The starting design is a nanobody modelled against the C-terminal domain of a cyanobacterial Mg chelatase-related protein, mostly covering loops. All structures and changes in binding here come from computation, not measurement.

Target: MIEFPLPTAAARQTLWQQAIPADLNLDRQVRWARLAKLPLSGGEIMALAQTAIALAQQSDPPLLTLAHLKQSLALHQPGLAWPSQRKPPPHP

Starting nanobody: QVQLVESGGGLVQAGGSLRLSCAVSGRTSSLSIVGWFRQAPGKEREFVAGIDLDDGTTYVADSAKGRFTISRDNAKNSVYLQMDSLKPEDTALYYCAAAYRSLGFKPDLAKHYNYWGQGTQVTVSS

Structure prediction before any mutation:
Amino acid sequence: MIEFPLPTAAARQTLWQQAIPADLNLDRQVRWARLAKLPLSGGEIMALAQTAIALAQQSDPPLLTLAHLKQSLALHQPGLAWPSQRKPPPHP
Amino acid sequence: QVQLVESGGGLVQAGGSLRLSCAVSGRTSSLSIVGWFRQAPGKEREFVAGIDLDDGTTYVADSAKGRFTISRDNAKNSVYLQMDSLKPEDTALYYCAAAYRSLGFKPDLAKHYNYWGQGTQVTVSS
């Protein structure tokens, strides 16, 4: 158990969406279910999101990309691997 | 950048049909939606229809439901608006527009679209 109590994956998805400004443009590769797989606390999500948002502001128009999120993850949680784009099949 | 070029406008009798095309070029890989808007003289630009480039979900304004169909051809990087049962009230300059998605994105709000074409005129005579 990493830290008790971590938010559920569904709760983490909501926290990610709350951390991102409603008007920030999102690249098609940014997928909330994929972000929700990262086993993060609410505070860790907010910190990671703020760094990624700052990186997105460097383009015109501002655009949040997968690269920005990966860069932020590397800064805040070095050693945590980026999750796959698809869920693996169920395993017994 | 992204460029949008509309074509297919013209003069048609009421009850007739037209097919508008929007050719999308440039850095298109991050775009999420293409929409059609129209503007009659003295009126504000209004939403007609839109299509999600990822899953193909379509959005059609109430004034166009049952008469207009939006579709796309990924191979040609093009979006089409099939307009049937045309009325004189459909006379307008029709614009193609493209957008990135945001959490607050609303497909019927022109201000949410990042790129616009020059427009193609549709004139429906009675």

Numbering is sequential along each chain, rather than by an antibody scheme. The binder's CDR3, from Tyr100 to Gly104, lies along the target, pairing backbones with target Ala22 and Leu26 and resting Leu103 on a largely hydrophobic patch. In CDR1, Ser30 hydrogen-bonds to target Asp27; in CDR2, Asp54 forms salt bridges with target Arg28 and Arg31. Every substitution below is in the binder.

## Positions 53, 54 and 114

What comes of Leu53 to Asn, Asp54 to Pro and Asn114 to Tyr? Asp54 supplies the salt bridges, while the others only graze the target.

Predicted affinity is far lower, and no reliable pose emerges. Losing the charge that pairs with the target's arginines is a plausible cause.

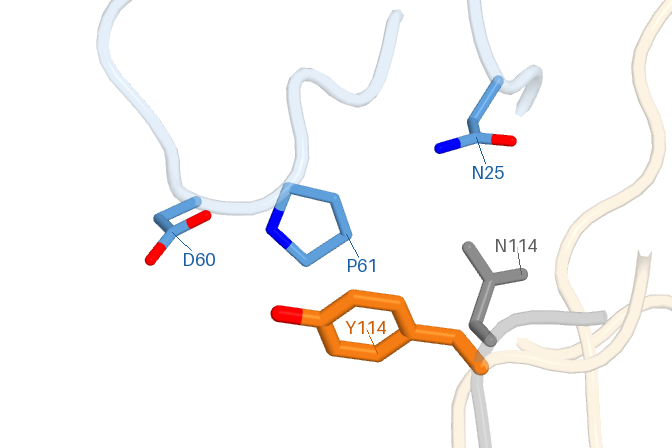
Asn114 to Tyr near target Asn25, Asp60 and Pro61, with the old side chain gray, the new one orange and target residues blue. In every panel, a dashed line is a polar contact in that particular model; the discussion ignores those that don't recur across predictions.

## Positions 30 and 115

How do Ser30 to Ala and Tyr115 to His fare? Ser30 bonds to target Asp27, and Tyr115 brushes target Pro61.

The pair is computed to be unfavorable. Ala30 makes only light contacts and His115 no lasting ones, although binder Leu31 gains a backbone hydrogen bond to target Arg28. Alanine's lack of a hydroxyl for Asp27 may matter.

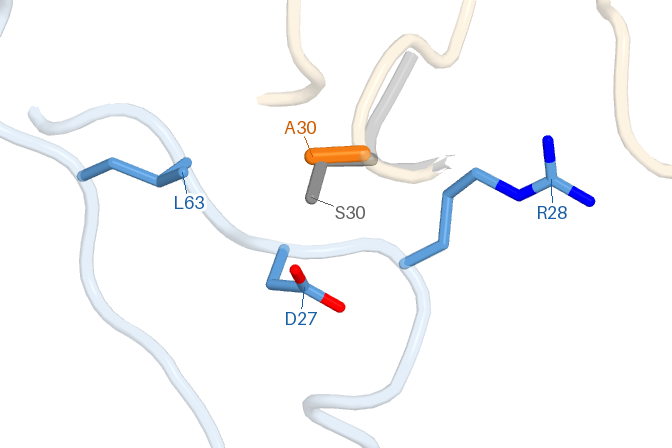
Ser30 to Ala beside target Asp27, Arg28 and Leu63.

## Positions 54, 102 and 103

What about Asp54 to Glu, Ser102 to Ala and Leu103 to Ile? Asp54 pairs with the arginines, Ser102 bonds to the target's Ala22 backbone, and Leu103 touches target Gln17, Ile20, Leu26 and Trp32.

This mutant is far inferior by the score, with its placement uncertain. Even conservative substitutions may add up when three contact points change together.

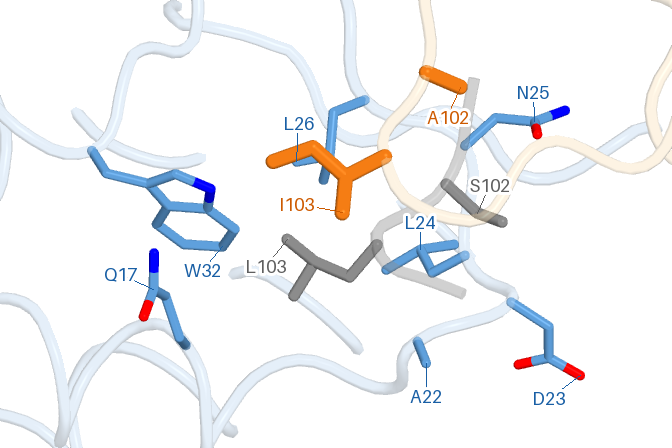
Leu103 to Ile and Ser102 to Ala near target Ala22, Asp23 and Trp32.

## Positions 33 and 103

And if Leu103 to Ile, on that hydrophobic patch, comes with Ile33 to Phe, which has no steady target contact?

Predicted affinity is higher, making this the current lead. Ile103 keeps the backbone bond and packs against target Gln17, Ile20, Ala22 and Trp32, while Phe33 stays off the target. Isoleucine's branching may suit the patch, or Phe33 may act indirectly.

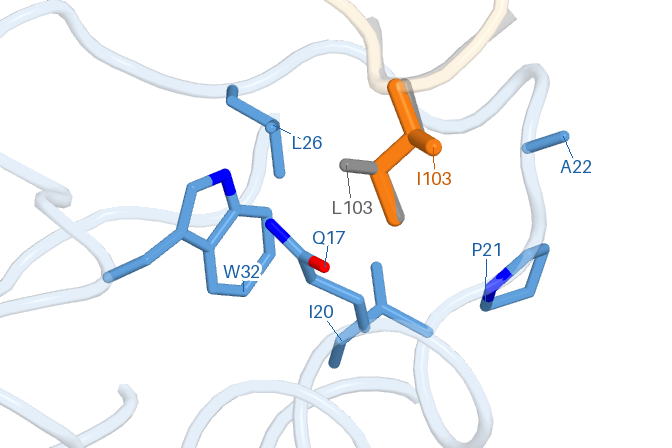
Leu103 to Ile among target Gln17, Ile20, Ala22 and Trp32.

## Positions 101 and 115

What follows from Arg101 to Lys and Tyr115 to Arg? Arg101 pairs backbones with target Leu26, and Tyr115 skims target Pro61.

The combination is computed to be strongly unfavorable and yields no dependable pose. Lysine could make the same backbone bond, so the contacts leave this unexplained.

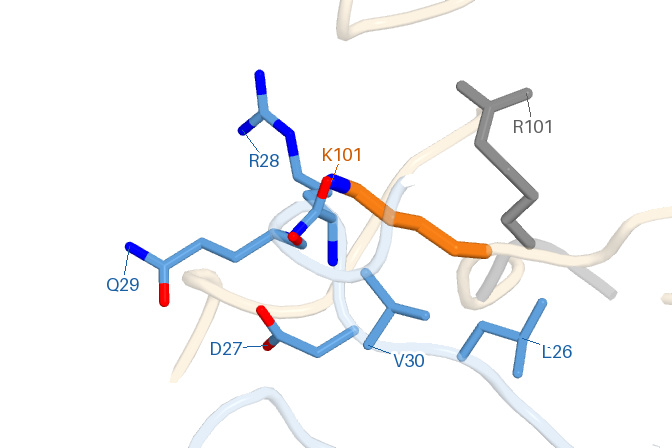
Arg101 to Lys, laid onto the earlier pose, near target Leu26 and Arg28.

## Positions 30, 101 and 103

How does the lead respond to Ser30 to Trp, Arg101 to Trp and Ile103 to Val? These positions meet target Asp27, Leu26 and the hydrophobic patch, respectively.

Predicted affinity is much lower, and the pose is unresolved. The tryptophans may crowd the interface, while valine may underfill the patch.

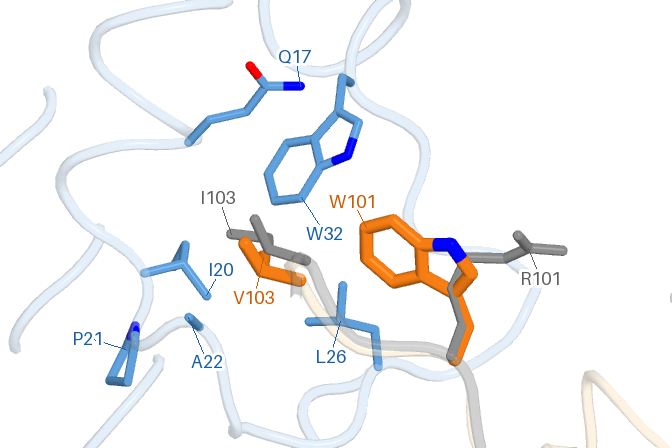
Ile103 to Val and Arg101 to Trp, laid onto the earlier pose, near target Ile20, Leu26 and Trp32.

## Positions 27, 30 and 104

What do Arg27 to Met, Ser30 to Tyr and Gly104 to Ile do? Arg27 has no steady contact, Ser30 bonds to target Asp27, and Gly104 pairs backbones with target Ala22.

By the score, the mutant is inferior. Tyr30 lies against target Asp27, Leu63 and Thr65, Ile104 against target Ala22 and Asp23, and binder Asp54 switches from target Arg28 to Arg31. The extra packing may not repay Ser30's lost hydrogen bond.

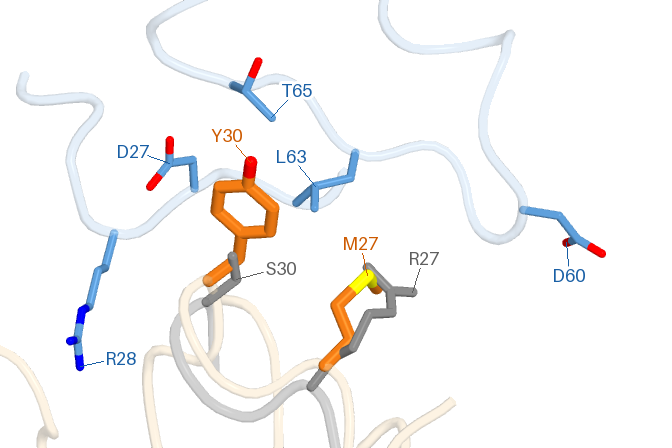
Ser30 to Tyr and Arg27 to Met near target Asp27, Leu63 and Thr65.

## Positions 57 and 110

What happens with Thr57 to Ile and Ala110 to Pro, where neither residue steadily touches the target?

Predicted affinity is essentially unchanged, and the lead stays. The replacements also remain off the interface, which probably explains it.

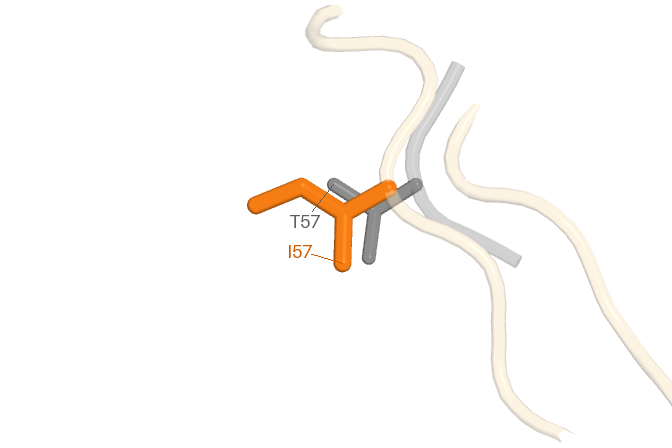
Thr57 to Ile, with no target residue near enough to draw.

## Positions 102, 103 and 115

Where do Ser102 to Arg, Ile103 to Ala and Tyr115 to Asp take the design? The old residues touch target Ala22 and Asp23, the hydrophobic patch, and, faintly, target Pro61.

The set is computed to be highly unfavorable, with no trustworthy pose. Alanine would leave much of the patch uncovered, one possible cause.

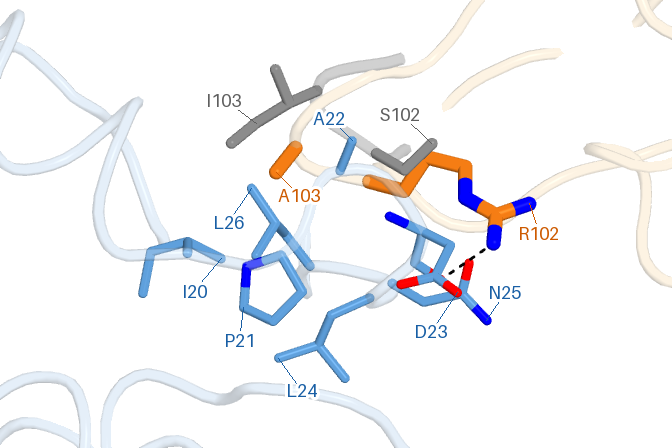
Ile103 to Ala and Ser102 to Arg near target Ile20, Ala22 and Asp23.

## Positions 27 and 102

How about Arg27 to Val and Ser102 to Asp? Only Ser102 has steady contacts, with target Ala22 and Asp23.

The mutant is much inferior by the score and cannot be placed reliably. A negative charge beside target Asp23 would likely be repelled.

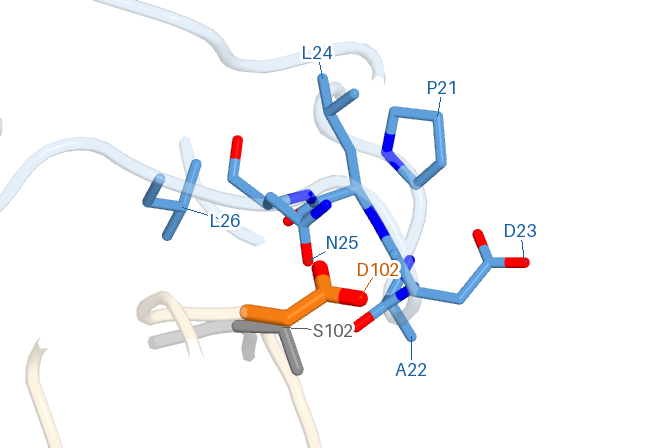
Ser102 to Asp, laid onto the earlier pose, beside target Ala22 and Asp23.

## Positions 103 and 114

What results from Ile103 to Ala, on the hydrophobic patch, with Asn114 to Arg, which grazes target Asn25?

Predicted affinity is far lower, without a settled pose. Both Ala103 mutants fare this way, suggesting that the patch needs a larger side chain.

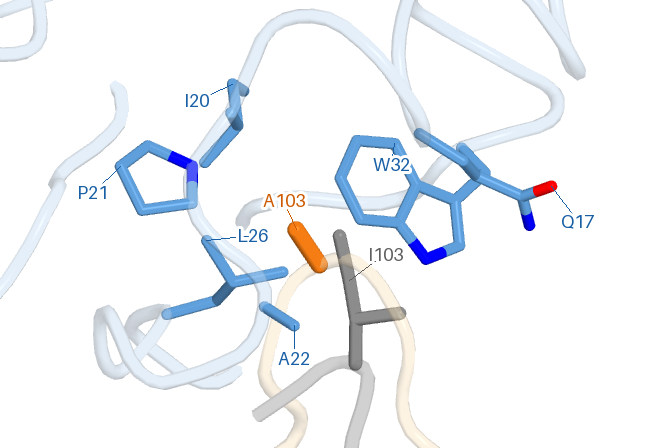
Ile103 to Ala facing target Gln17, Ile20 and Trp32.

## Positions 29, 100 and 114

What is the effect of Ser29 to Tyr, Tyr100 to Lys and Asn114 to Tyr? Tyr100 rests on target Asn25 and Leu63; the others make glancing contacts.

Together they are computed to be very unfavorable, and the pose is uncertain. Charged, flexible lysine may replace a flat ring poorly, though Tyr114 also appeared in an earlier losing mutant.

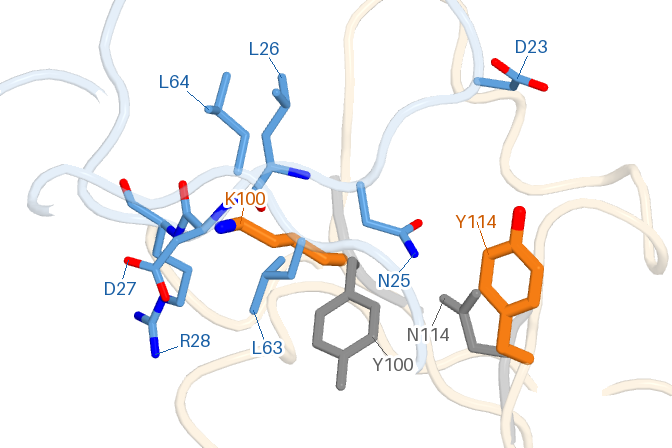
Tyr100 to Lys and Asn114 to Tyr, laid onto the earlier pose, near target Asn25 and Leu63.

## Positions 104, 108 and 110

How do Gly104 to Ser, Asp108 to Gly and Ala110 to Pro compare? Only Gly104 steadily contacts the target, through the Ala22 backbone.

The mutant is superior by the score and becomes the current lead. Ser104 keeps that bond, packs against Ala22 and adds a hydrogen bond to its backbone. The small hydroxyl side chain plausibly helps, although Gly108 and Pro110, both off the interface, could shape the loop.

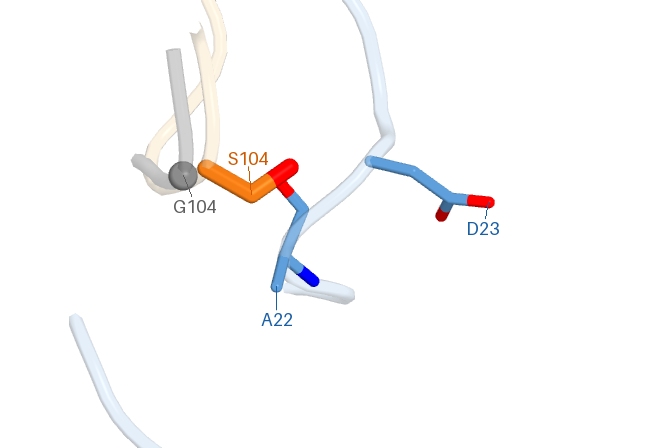
Gly104 to Ser beside target Ala22 and Asp23.

## Positions 104 and 115

What if Ser104 to Leu accompanies Tyr115 to Leu? Ser104 hydrogen-bonds to target Ala22, and Tyr115 brushes target Pro61.

Predicted affinity is much lower, with no clear pose. Leucine lacks serine's hydroxyl and may be too bulky at 104, though Tyr115's loss could also count.

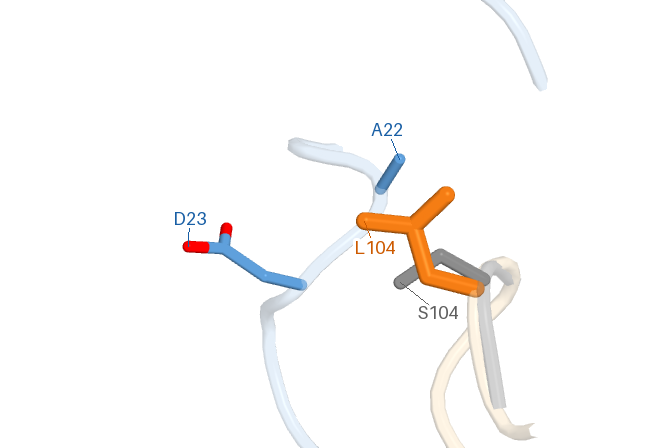
Ser104 to Leu beside target Ala22 and Asp23.

## Positions 101 and 102

What comes of Arg101 to Val and Ser102 to Met? Arg101 bonds to target Leu26, while Ser102 meets target Ala22 and Asp23.

The pair is computed to be strongly unfavorable. Val101 keeps the backbone bond and packs against target Leu26 and Arg28. Met102 touches Asp23 without bonding to Ala22, and binder Leu53 loses a backbone hydrogen bond to target Arg28. Hydrophobic side chains may suit this polar stretch poorly.

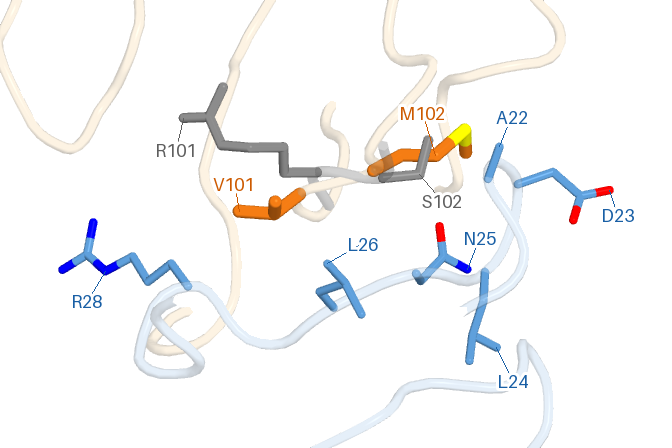
Ser102 to Met and Arg101 to Val near target Asp23, Leu26 and Arg28.

## Positions 100 and 115

How do Tyr100 to Ala and Tyr115 to Arg fare? Tyr100 covers target Asn25, Pro61 and Leu63, and Tyr115 skims Pro61.

The mutant is far inferior by the score, its placement unreliable. Removing Tyr100's ring probably costs packing, but Arg115 has accompanied a large drop before.

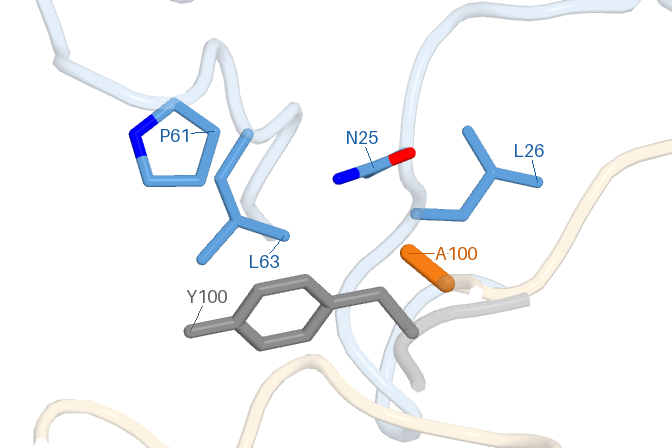
Tyr100 to Ala facing target Asn25, Pro61 and Leu63.

## Positions 32 and 100

And Tyr100 to Trp, against that same surface, with Ser32 to Ala, which grazes target Leu26 and Arg28?

Predicted affinity is far lower, and no convincing pose appears. Aromatic character alone may be insufficient at 100, though Ala32 could be responsible.

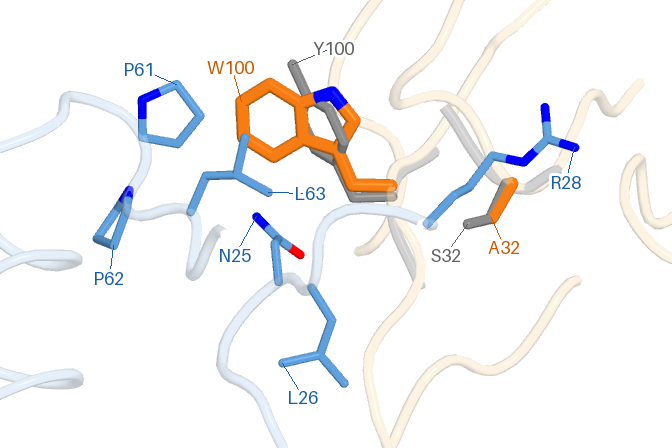
Tyr100 to Trp and Ser32 to Ala near target Asn25, Arg28 and Leu63.

## Position 113

What does Tyr113 to Trp do alone, at a position without steady target contact?

It is computed to be favorable and enters the current lead. Trp113 also stays off the target, but binder Leu31 gains a backbone hydrogen bond to target Arg28, while Ser102 loses its bond to target Ala22. The benefit seems indirect, perhaps through support of the binder's loops.

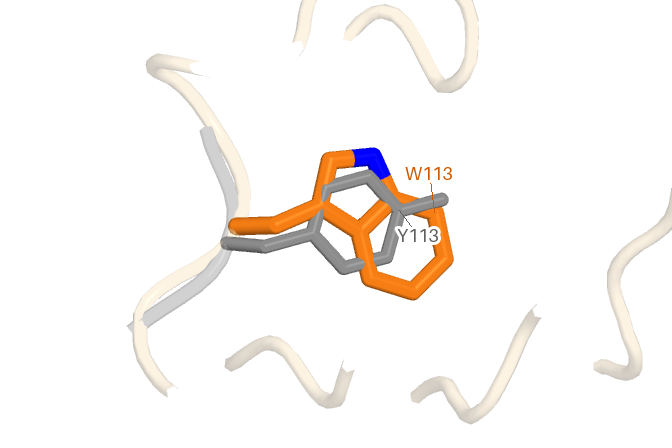
Tyr113 to Trp, with no target residue near enough to draw.

## Positions 53 and 102

What about Leu53 to Glu and Ser102 to Arg? Leu53 has a backbone hydrogen bond with target Arg28, and Ser102 rests on target Asp23.

The mutant is about level by the score, so the lead stands. Glu53 keeps its bond, and Arg102 still touches Asp23 while adding a hydrogen bond to target Asn25. At target Arg28, binder Ser30 gains a backbone bond, but Leu31 loses its bond and Asp54 its packing. These shifts may cancel.

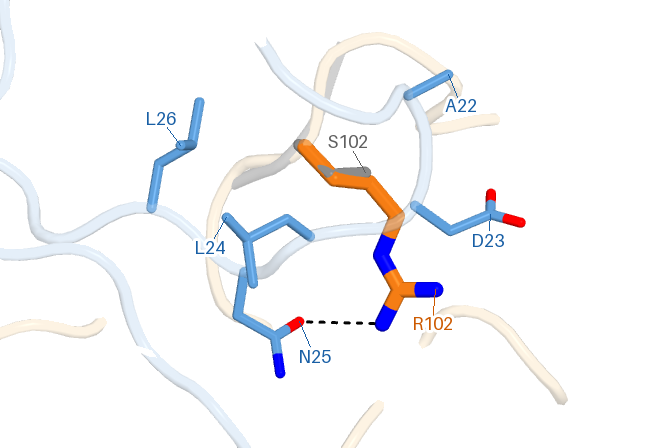
Ser102 to Arg near target Asp23 and Asn25.

## What this target wants

The best design carries Ile33 to Phe, Leu103 to Ile, Gly104 to Ser, Asp108 to Gly, Ala110 to Pro and Tyr113 to Trp. Its interface is confidently modelled, and its predicted affinity is far higher than the start's.

Final nanobody: QVQLVESGGGLVQAGGSLRLSCAVSGRTSSLSFVGWFRQAPGKEREFVAGIDLDDGTTYVADSAKGRFTISRDNAKNSVYLQMDSLKPEDTALYYCAAAYRSISFKPGLPKHWNYWGQGTQVTVSS

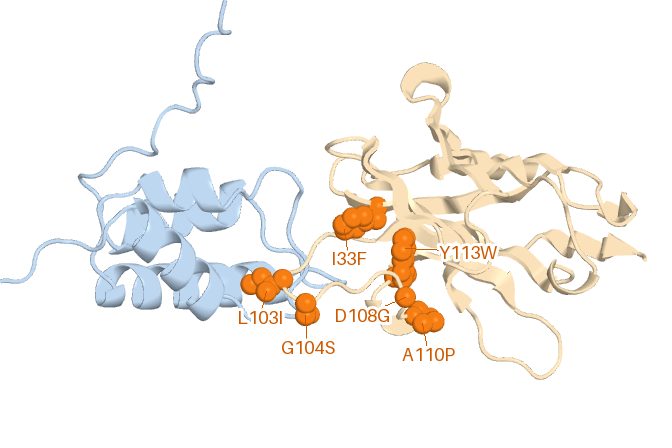
The final complex, with the target pale blue, the binder pale orange and side chains that differ from the start as orange spheres.

The predictions favor a CDR3 that pairs backbones with target Ala22 and Leu26, with Arg101 retained. They favor isoleucine at binder position 103 against target Ile20 and Trp32, a small hydrogen-bonding serine at 104, and Tyr100 over target Asn25 and Leu63. Position 102 accommodates polar serine or arginine. Binder Ser30 and Asp54 supply a hydroxyl for target Asp27 and a negative charge for target Arg28, while Trp113 appears to help indirectly.

The predictions argue against shrinking 103, putting bulky hydrophobic residues at 104, placing an acid beside target Asp23, or replacing Tyr100 or Tyr115. These cautions are inferences, since each rests on mutants with several substitutions.